An arginine on one of the target's strands, its long, positively charged side chain close to a valine and a pair of glutamates, is the landmark of this binding site. Neighbouring loops add a methionine and a leucine, so a binder meets both charged and greasy surface. The target is a ribosomal-protein-alanine N-acetyltransferase from Camelimonas, possibly just one domain of it.

Target sequence: MSVLRWPWGSSEELVTQRLQPACAAVLAHIHAASFAHGWDEEAMAAMILDDMIQSDGLFASGQPVAPVAFVLSRCVLDEAEILTIAVSDRWRGRRASLRLLQHHLQCLAARGVRTVHLEVEEGNAPALHLYDRFGFIRTGERKGYYARADGSRATAVLMSREL

Starting binder, a helical miniprotein of 85 residues: GEEREEAKREFRESARRSLEVIKRNPGLSPDNIDFMMRLLFRRFGRFDEDADELYEEFERRAAGLSREELREFAIEFIEEQFLRR

Modelled complex:
Amino acid sequence: MSVLRWPWGSSEELVTQRLQPACAAVLAHIHAASFAHGWDEEAMAAMILDDMIQSDGLFASGQPVAPVAFVLSRCVLDEAEILTIAVSDRWRGRRASLRLLQHHLQCLAARGVRTVHLEVEEGNAPALHLYDRFGFIRTGERKGYYARADGSRATAVLMSREL
Amino acid sequence: GEEREEAKREFRESARRSLEVIKRNPGLSPDNIDFMMRLLFRRFGRFDEDADELYEEFERRAAGLSREELREFAIEFIEEQFLRR
């Protein structure tokens, strides 16, 4: 519904919708660019096909299998865990994640989810800010969960929100 | 207290529902079972201080199990450790 705008004045309409397996190669590409240990195309396709995974993407108009951002959550009973949210480089800093997460949480609520959980690295300030904005609160931590390149380990922050 | 007893009732209800899902879905992925068990352990920890140790035991015994072995182990674990009186 809302139009996301680039700093250069372009107006490109974006729509949110459920991912299709045909999106898997694009998801793998976005994920690999965003994370040191990206999931491959086969893993992405398997997740999209899993009935317990809610998978949503943000698409530029006319590009039904090439999302610019995506989110995956695992759902069991009335609870879900956000597994990942990733935005392509072009679209970072353009509020793409806000619109996508809003849609995703609405989809989770519609399928009966009442509590959403996630884990995020303590030093990931952009993600922490995003989740705080969406009403997630800290519920705990897991020390040493994230391995860093210098051999140290970082804490995972556990957060949840009721829908 | 009343909060602890409510947490126990919610936990037992969640355990029964999780058990039913696992029993009805023989093709349930190991990742889905792991998620369900983590949720149960989070609720268990609201009233049982040994929850982390029990979770570590679950993880240790689950390591290396096939999909079907993990499913059977999770069923037995829930019945014996979470639902037994």
């Amino acid at each position: 519904m809302s139009v996301l705008r680039w700093p250069w004045g372009s107006s490109e309409e974006l729509v949110t919708q459920r991912l299709q397996p045909a999106c898997a190669a694009v998801l793998a590409h976005i994920h690999a660019a965003s994370f040191a240990h990206g999931w491959d195309e086969e893993a992405m396709a398997a997740m999209i096909l899993d009935d317990m995974i809610q998978s949503d993407g943000l698409f530029a108009s006319g590009q039904p299998v090439a999302p610019v951002a995506f989110v995956l959550s695992r759902c069991v009973l009335d609870e879900a865990e956000i597994l990942t949210i990733a935005v392509s480089d072009r679209w970072r800093g353009r509020r793409a994640s806000l619109r996508l997460l809003q849609h995703h949480l609405q989809c989770l609520a519609a399928r009966g989810v009442r509590t959403v959980h996630l884990e995020v690295e303590e030093g990931n300030a952009p993600a922490l800010h995003l989740y705080d904005r969406f009403g997630f609160i800290r519920t705990g931590e897991r020390k040493g969960y994230y391995a860093r390149a210098d051999g140290s380990r970082a804490t995972a922050v556990l957060m949840s929100r009721e829908l | 207290g009343e909060e602890r007893e409510e947490a126990k009732r919610e936990f037992r209800e969640s355990a029964r529902r999780s058990l039913e899902v696992i029993k009805r879905n023989p093709g349930l992925s190991p990742d889905n079972i792991d998620f369900m068990m983590r949720l149960l352990f989070r609720r268990f920890g609201r009233f049982d201080e040994d929850a982390d140790e029990l979770y570590e035991e679950f993880e240790r015994r689950a390591a290396g199990l096939s999909r079907e072995e993990l499913r059977e182990f999770a069923i037995e674990f829930i019945e014996e450790q979470f639902l037994r009186r």

All structures and outcomes here are computed predictions, plausible but untested by experiment.

The binder's second helix makes most of the starting contacts, facing the target's strands around that arginine, Arg74. Its first helix reaches the target's Leu77, and the loop between the helices meets the target's Met52. Each variant is made from the best design so far, called the current lead, and compared with it.

Problem: Is the variant with Asn32 to Thr, in the binder's second helix, predicted to bind worse than the starting design?

Solution: No, it is predicted to bind better, and it becomes the current lead. Asn32 lies against the target's Met52 and hydrogen-bonds to Arg74. Threonine keeps that bond and trades Met52 for the target's Val76, while the binder's Arg17 gains a salt bridge to the target's Asp78. With both a hydroxyl and a methyl group, threonine probably suits a spot where a charged side chain adjoins a hydrophobic one.

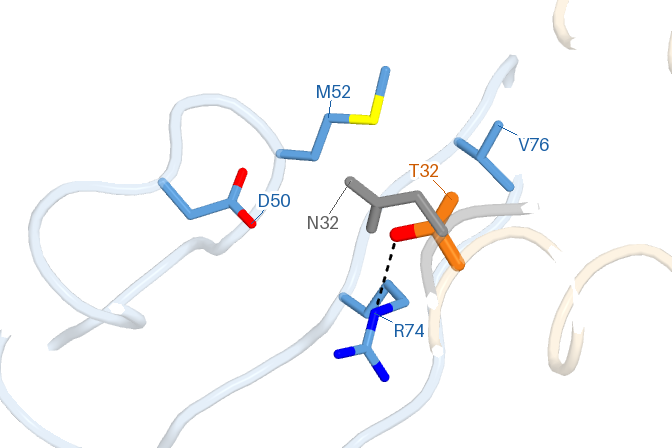
Asn32 to Thr, with the old side chain in gray, the new one in orange, and the target's Asp50, Met52, Arg74 and Val76 in blue. In every panel, a dashed line is a polar contact in that particular model; the text follows the consensus of the predictions, so the two can differ.

Problem: Does Arg38 to Phe, further along the same helix, leave modelled binding intact?

Solution: No, it impairs modelled binding, so the arginine stays. Arg38 forms salt bridges with the target's Glu81 and Glu119, despite sitting near the like charge of the target's Arg142. Phenylalanine rests against Arg142 and Leu158 but cannot pair with the glutamates. The binder also loses the Arg17 salt bridge and the contacts of Thr32 and Phe35 with Val76. Charge pairing seems to be worth more here than the new packing.

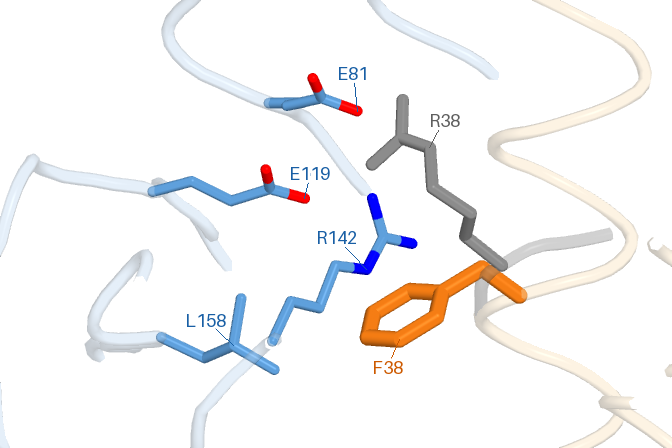
Arg38 to Phe, with the target's Glu81, Glu119, Arg142 and Leu158.

Problem: Where does a variant combining Ser18 to Thr in the first helix with Phe35 to Tyr in the second stand against the current lead?

Solution: Far behind in predicted binding, and it is dropped. In the lead, Ser18 only grazes the target's Leu77, whereas Phe35 nestles among the target's Arg74, Val76, Glu79, Ala80, Glu81 and His117. The variant has no reliably modelled position on the target. Suspicion falls on the more central residue, but this pair cannot separate the two replacements.

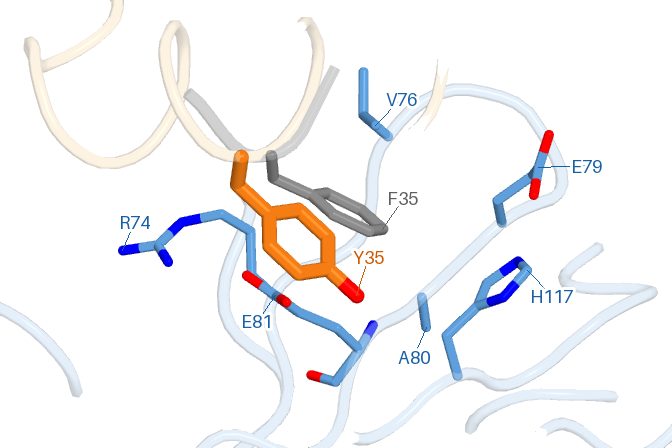
Phe35 to Tyr, with the variant laid onto the earlier design's pose beside the target's Arg74, Val76, Glu79, Ala80, Glu81 and His117.

Problem: Is the Tyr55 to Met variant, altered in the binder's third helix, expected to bind worse than the current lead?

Solution: No, it is expected to be about equivalent, and the lead is unchanged. Tyr55 hydrogen-bonds to the target's Arg142, while methionine makes no lasting contact with the target. That outlying bond apparently adds little, perhaps because water can take its place.

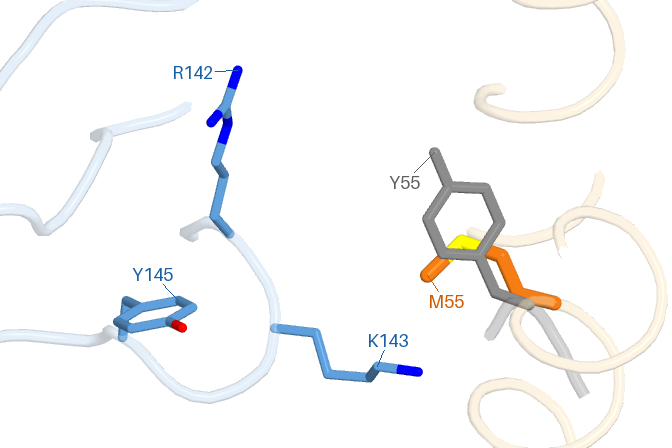
Tyr55 to Met, with the target's Arg142, Lys143 and Tyr145.

Problem: Does predicted binding survive Asp31 to Trp together with Leu39 to Tyr, both in the second helix?

Solution: No, the prediction is far worse, and neither is kept. Asp31 lies against the target's Arg74 and forms a salt bridge with it, and Leu39 sits against the target's Glu79 and His117. With the two large aromatic residues, the binder finds no dependable placement. Crowding is a plausible cause, though either replacement, or both, could be responsible.

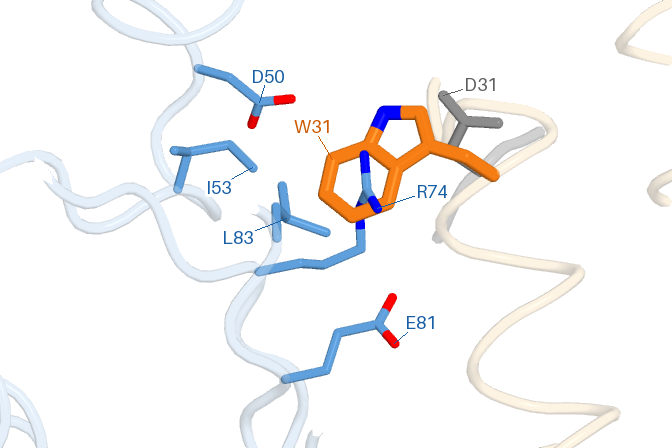
Asp31 to Trp, with the variant laid onto the earlier design's pose near the target's Asp50, Ile53, Arg74, Glu81 and Leu83.

Problem: How does the Met36 to Ala variant, also in the second helix, compare with the current lead?

Solution: It is about level in computed binding and is not carried forward. Met36 leans on the target's Val76, which the short alanine hardly reaches. The Arg17 salt bridge and the contact between Thr32 and Val76 disappear too. None of these appears essential.

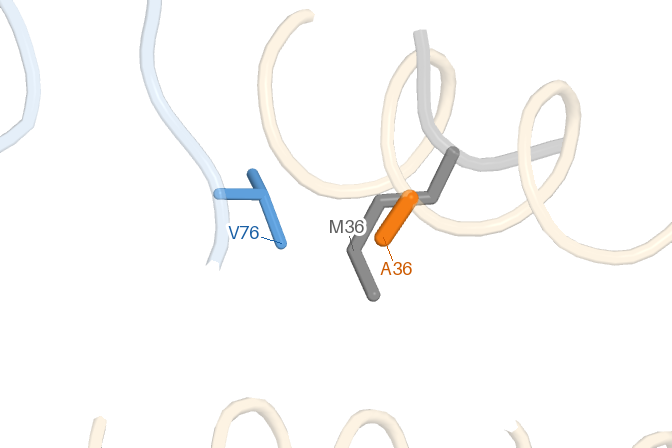
Met36 to Ala, with the target's Val76.

Problem: Is the variant with Phe35 to Tyr alone predicted to bind worse than the current lead?

Solution: Yes, far worse, and it is discarded. The phenyl ring's snug seat between the target's Arg74, Val76, Glu79, Ala80, Glu81 and His117 gives way to an uncertain placement of the whole binder. Tyrosine adds only a hydroxyl, which may lack the room or the hydrogen-bond partner it needs. This replacement is enough to account for the earlier result with Ser18 to Thr.

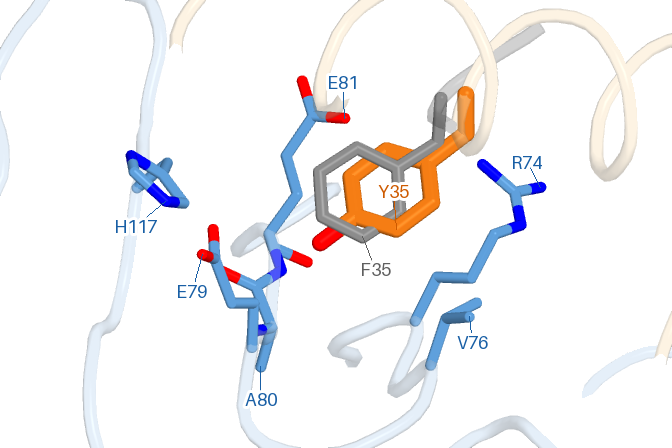
Phe35 to Tyr, with the target's Arg74, Val76, Glu79, Ala80, Glu81 and His117.

Problem: Does Phe35 to Tyr, now paired with Arg42 to Glu in the same helix, leave modelled binding intact?

Solution: No, modelled binding is greatly impaired, and the lead stands. Arg42 hydrogen-bonds to the target's His117 in the lead, but the variant cannot be placed with any certainty. A glutamate might be unwelcome on this acidic stretch of the target. Since Tyr35 does comparable damage alone, however, all we learn is that Glu42 does not rescue it.

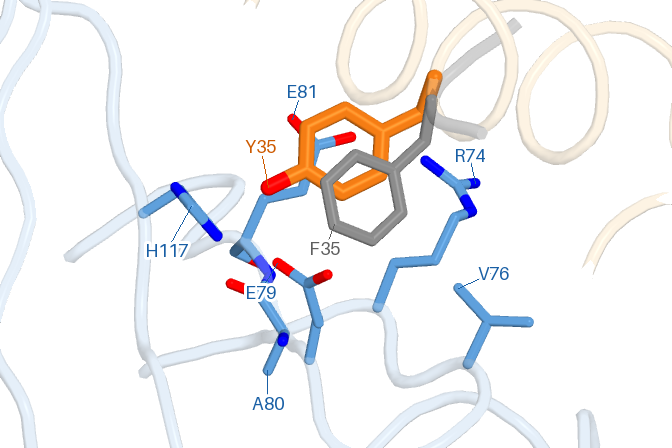
Phe35 to Tyr, with the variant laid onto the earlier design's pose among the target's Arg74, Val76, Glu79, Ala80, Glu81 and His117.

Problem: Where does the Thr32 to Gln variant stand relative to the current lead?

Solution: Far behind, by prediction, so threonine stays. Thr32 hydrogen-bonds to the target's Arg74 and touches Val76, whereas glutamine leaves the binder without a trustworthy pose. Asparagine, threonine and glutamine can all form hydrogen bonds, so size is the likelier issue: the longest of the three may not fit.

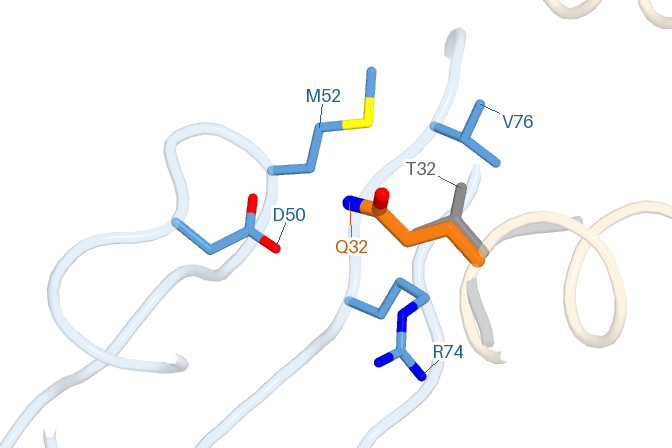
Thr32 to Gln, with the variant laid onto the earlier design's pose by the target's Asp50, Met52, Arg74 and Val76.

Problem: Is the Leu28 to Phe variant, changed in the loop before the second helix, expected to bind worse than the current lead?

Solution: Yes, it is expected to bind worse, and it is set aside. Both side chains rest on the target's Met52, so the contacts do not explain the difference. The flat, rigid ring may simply fit less well than leucine.

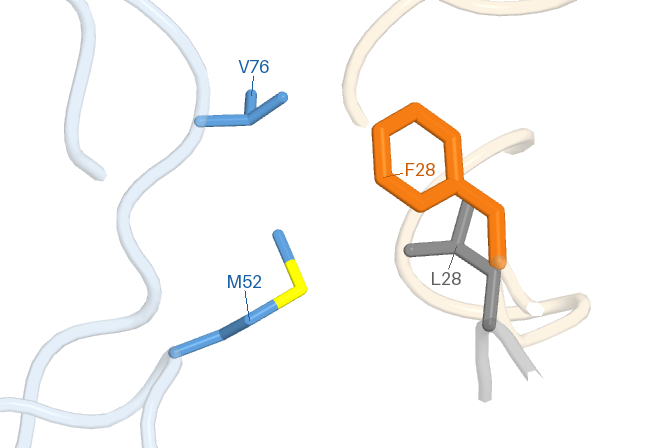
Leu28 to Phe, with the target's Met52 and Val76.

Problem: Does Asp31 to Gly preserve predicted binding?

Solution: Yes, and it improves the prediction, making this variant the current lead. Aspartate's packing and salt bridge with the target's Arg74 shrink to a glancing touch, and the binder's Arg17 loses its salt bridge to Asp78. Lost contacts do not explain a gain. One possibility is that removing the side chain gives Arg74 room to settle against the binder.

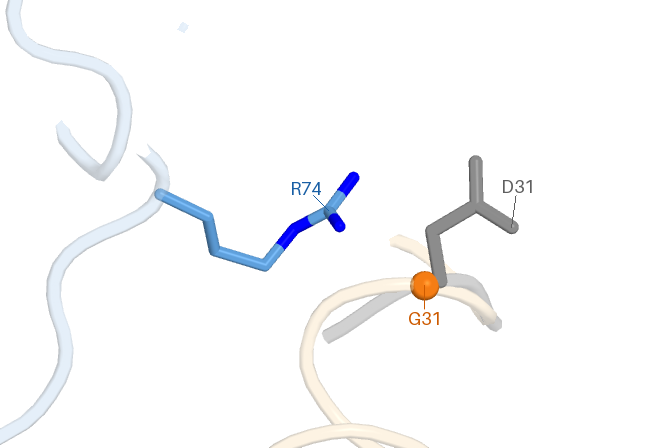
Asp31 to Gly, with the target's Arg74.

Problem: Where does Arg43 to His, in the second helix, put the binder relative to the current lead?

Solution: Behind it in modelled binding, so Arg43 is retained. The arginine forms a salt bridge with the target's Glu79, while histidine keeps no consistent contact. Being shorter and mostly uncharged at neutral pH, histidine probably lacks both the reach and the charge for that pairing.

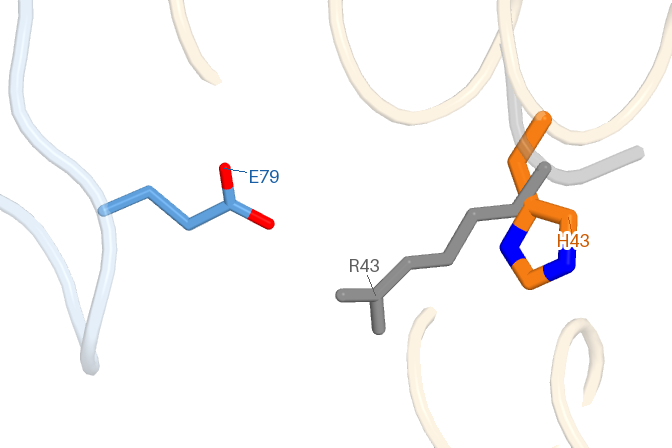
Arg43 to His, with the target's Glu79.

Problem: Is the Arg38 to Tyr variant predicted to bind worse than the current lead?

Solution: Yes, much worse, and it is rejected. The salt bridge to the target's Glu81 is gone, and tyrosine merely brushes the target's Arg142 and Leu158. The binder's Arg42 also loses its hydrogen bond to His117. Both aromatic residues tried here fall short, which suggests that this position needs its positive charge.

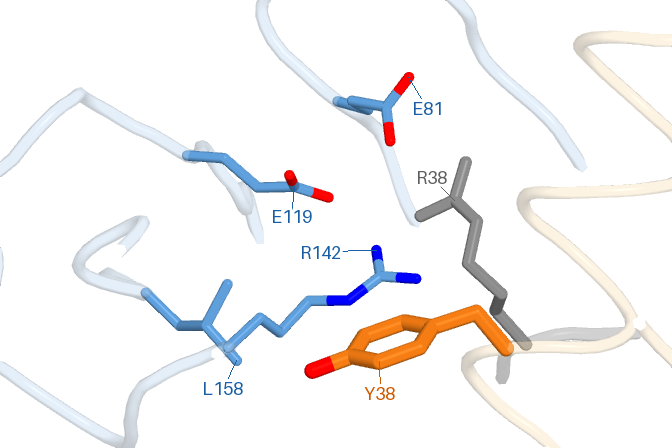
Arg38 to Tyr, with the target's Glu81, Glu119, Arg142 and Leu158.

Problem: Does Phe35 to Leu leave computed binding intact?

Solution: No, it weakens computed binding severely, and phenylalanine stays. Leucine still meets the target's Arg74, Val76 and Glu81 but loses Glu79, Ala80 and His117. Hydrophobicity alone seems insufficient: leucine probably underfills a space that phenylalanine fits and tyrosine does not.

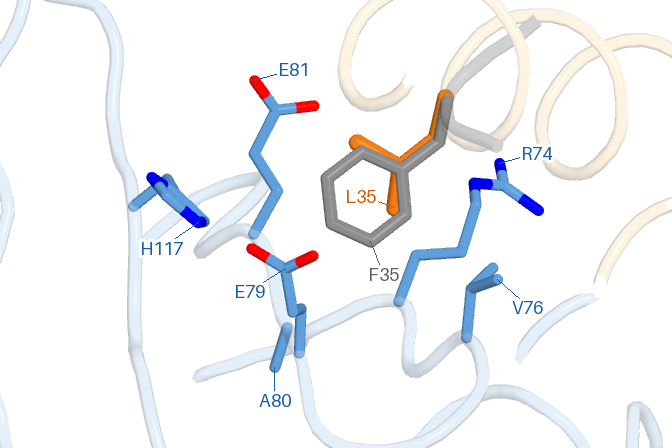
Phe35 to Leu, with the target's Arg74, Val76, Glu79, Ala80, Glu81 and His117.

Problem: How does a variant with Ser18 to His in the first helix and Leu83 to Lys near the binder's C-terminus compare with the current lead?

Solution: It is ahead in predicted binding, and both replacements are kept. Histidine, like serine, only skims the target's Leu77, and neither residue at the binder's position 83 holds a contact with the target. The contacts offer no explanation, and neither replacement can be credited separately.

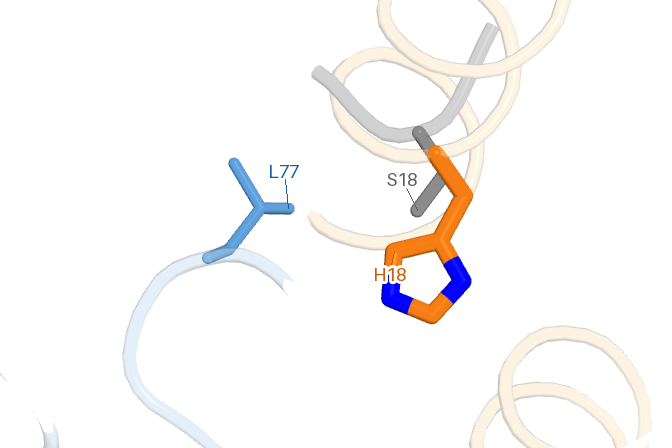
Ser18 to His, with the target's Leu77.

This last variant is the best overall, carrying Ser18 to His, Asp31 to Gly, Asn32 to Thr and Leu83 to Lys. It is predicted to bind far better than the start, with a confidently modelled interface.

Final sequence: GEEREEAKREFRESARRHLEVIKRNPGLSPGTIDFMMRLLFRRFGRFDEDADELYEEFERRAAGLSREELREFAIEFIEEQFKRR

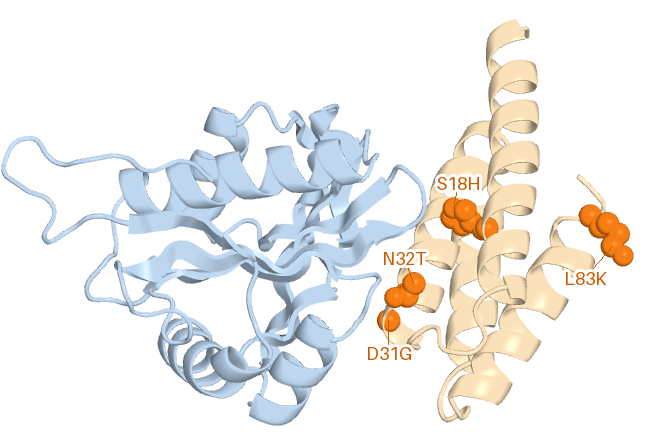
The final complex, with the target in pale blue, the binder in pale orange and the side chains that differ from the start as orange spheres.

For this target, the predictions favor a helix anchored by phenylalanine at binder position 35, with neither tyrosine nor leucine an adequate substitute. They favor arginine at 38, facing the target's Glu81 and Glu119, and at 43, facing Glu79. Near the target's Arg74 they favor small residues: glycine at 31 and threonine at 32, which hydrogen-bonds to that arginine, as does the binder's Ser29 in the final model. Leucine at 28 is preferred to phenylalanine against the target's Met52.

The binder's Arg17 and Val21 against the target's Leu77, and its Leu39 and Arg42 against His117, complete the interface but are not tested individually, while Met36 and Tyr55 appear more forgiving. The predictions advise against aromatic rings at 38, a long side chain such as glutamine at 32, and giving up the positive charge at 43.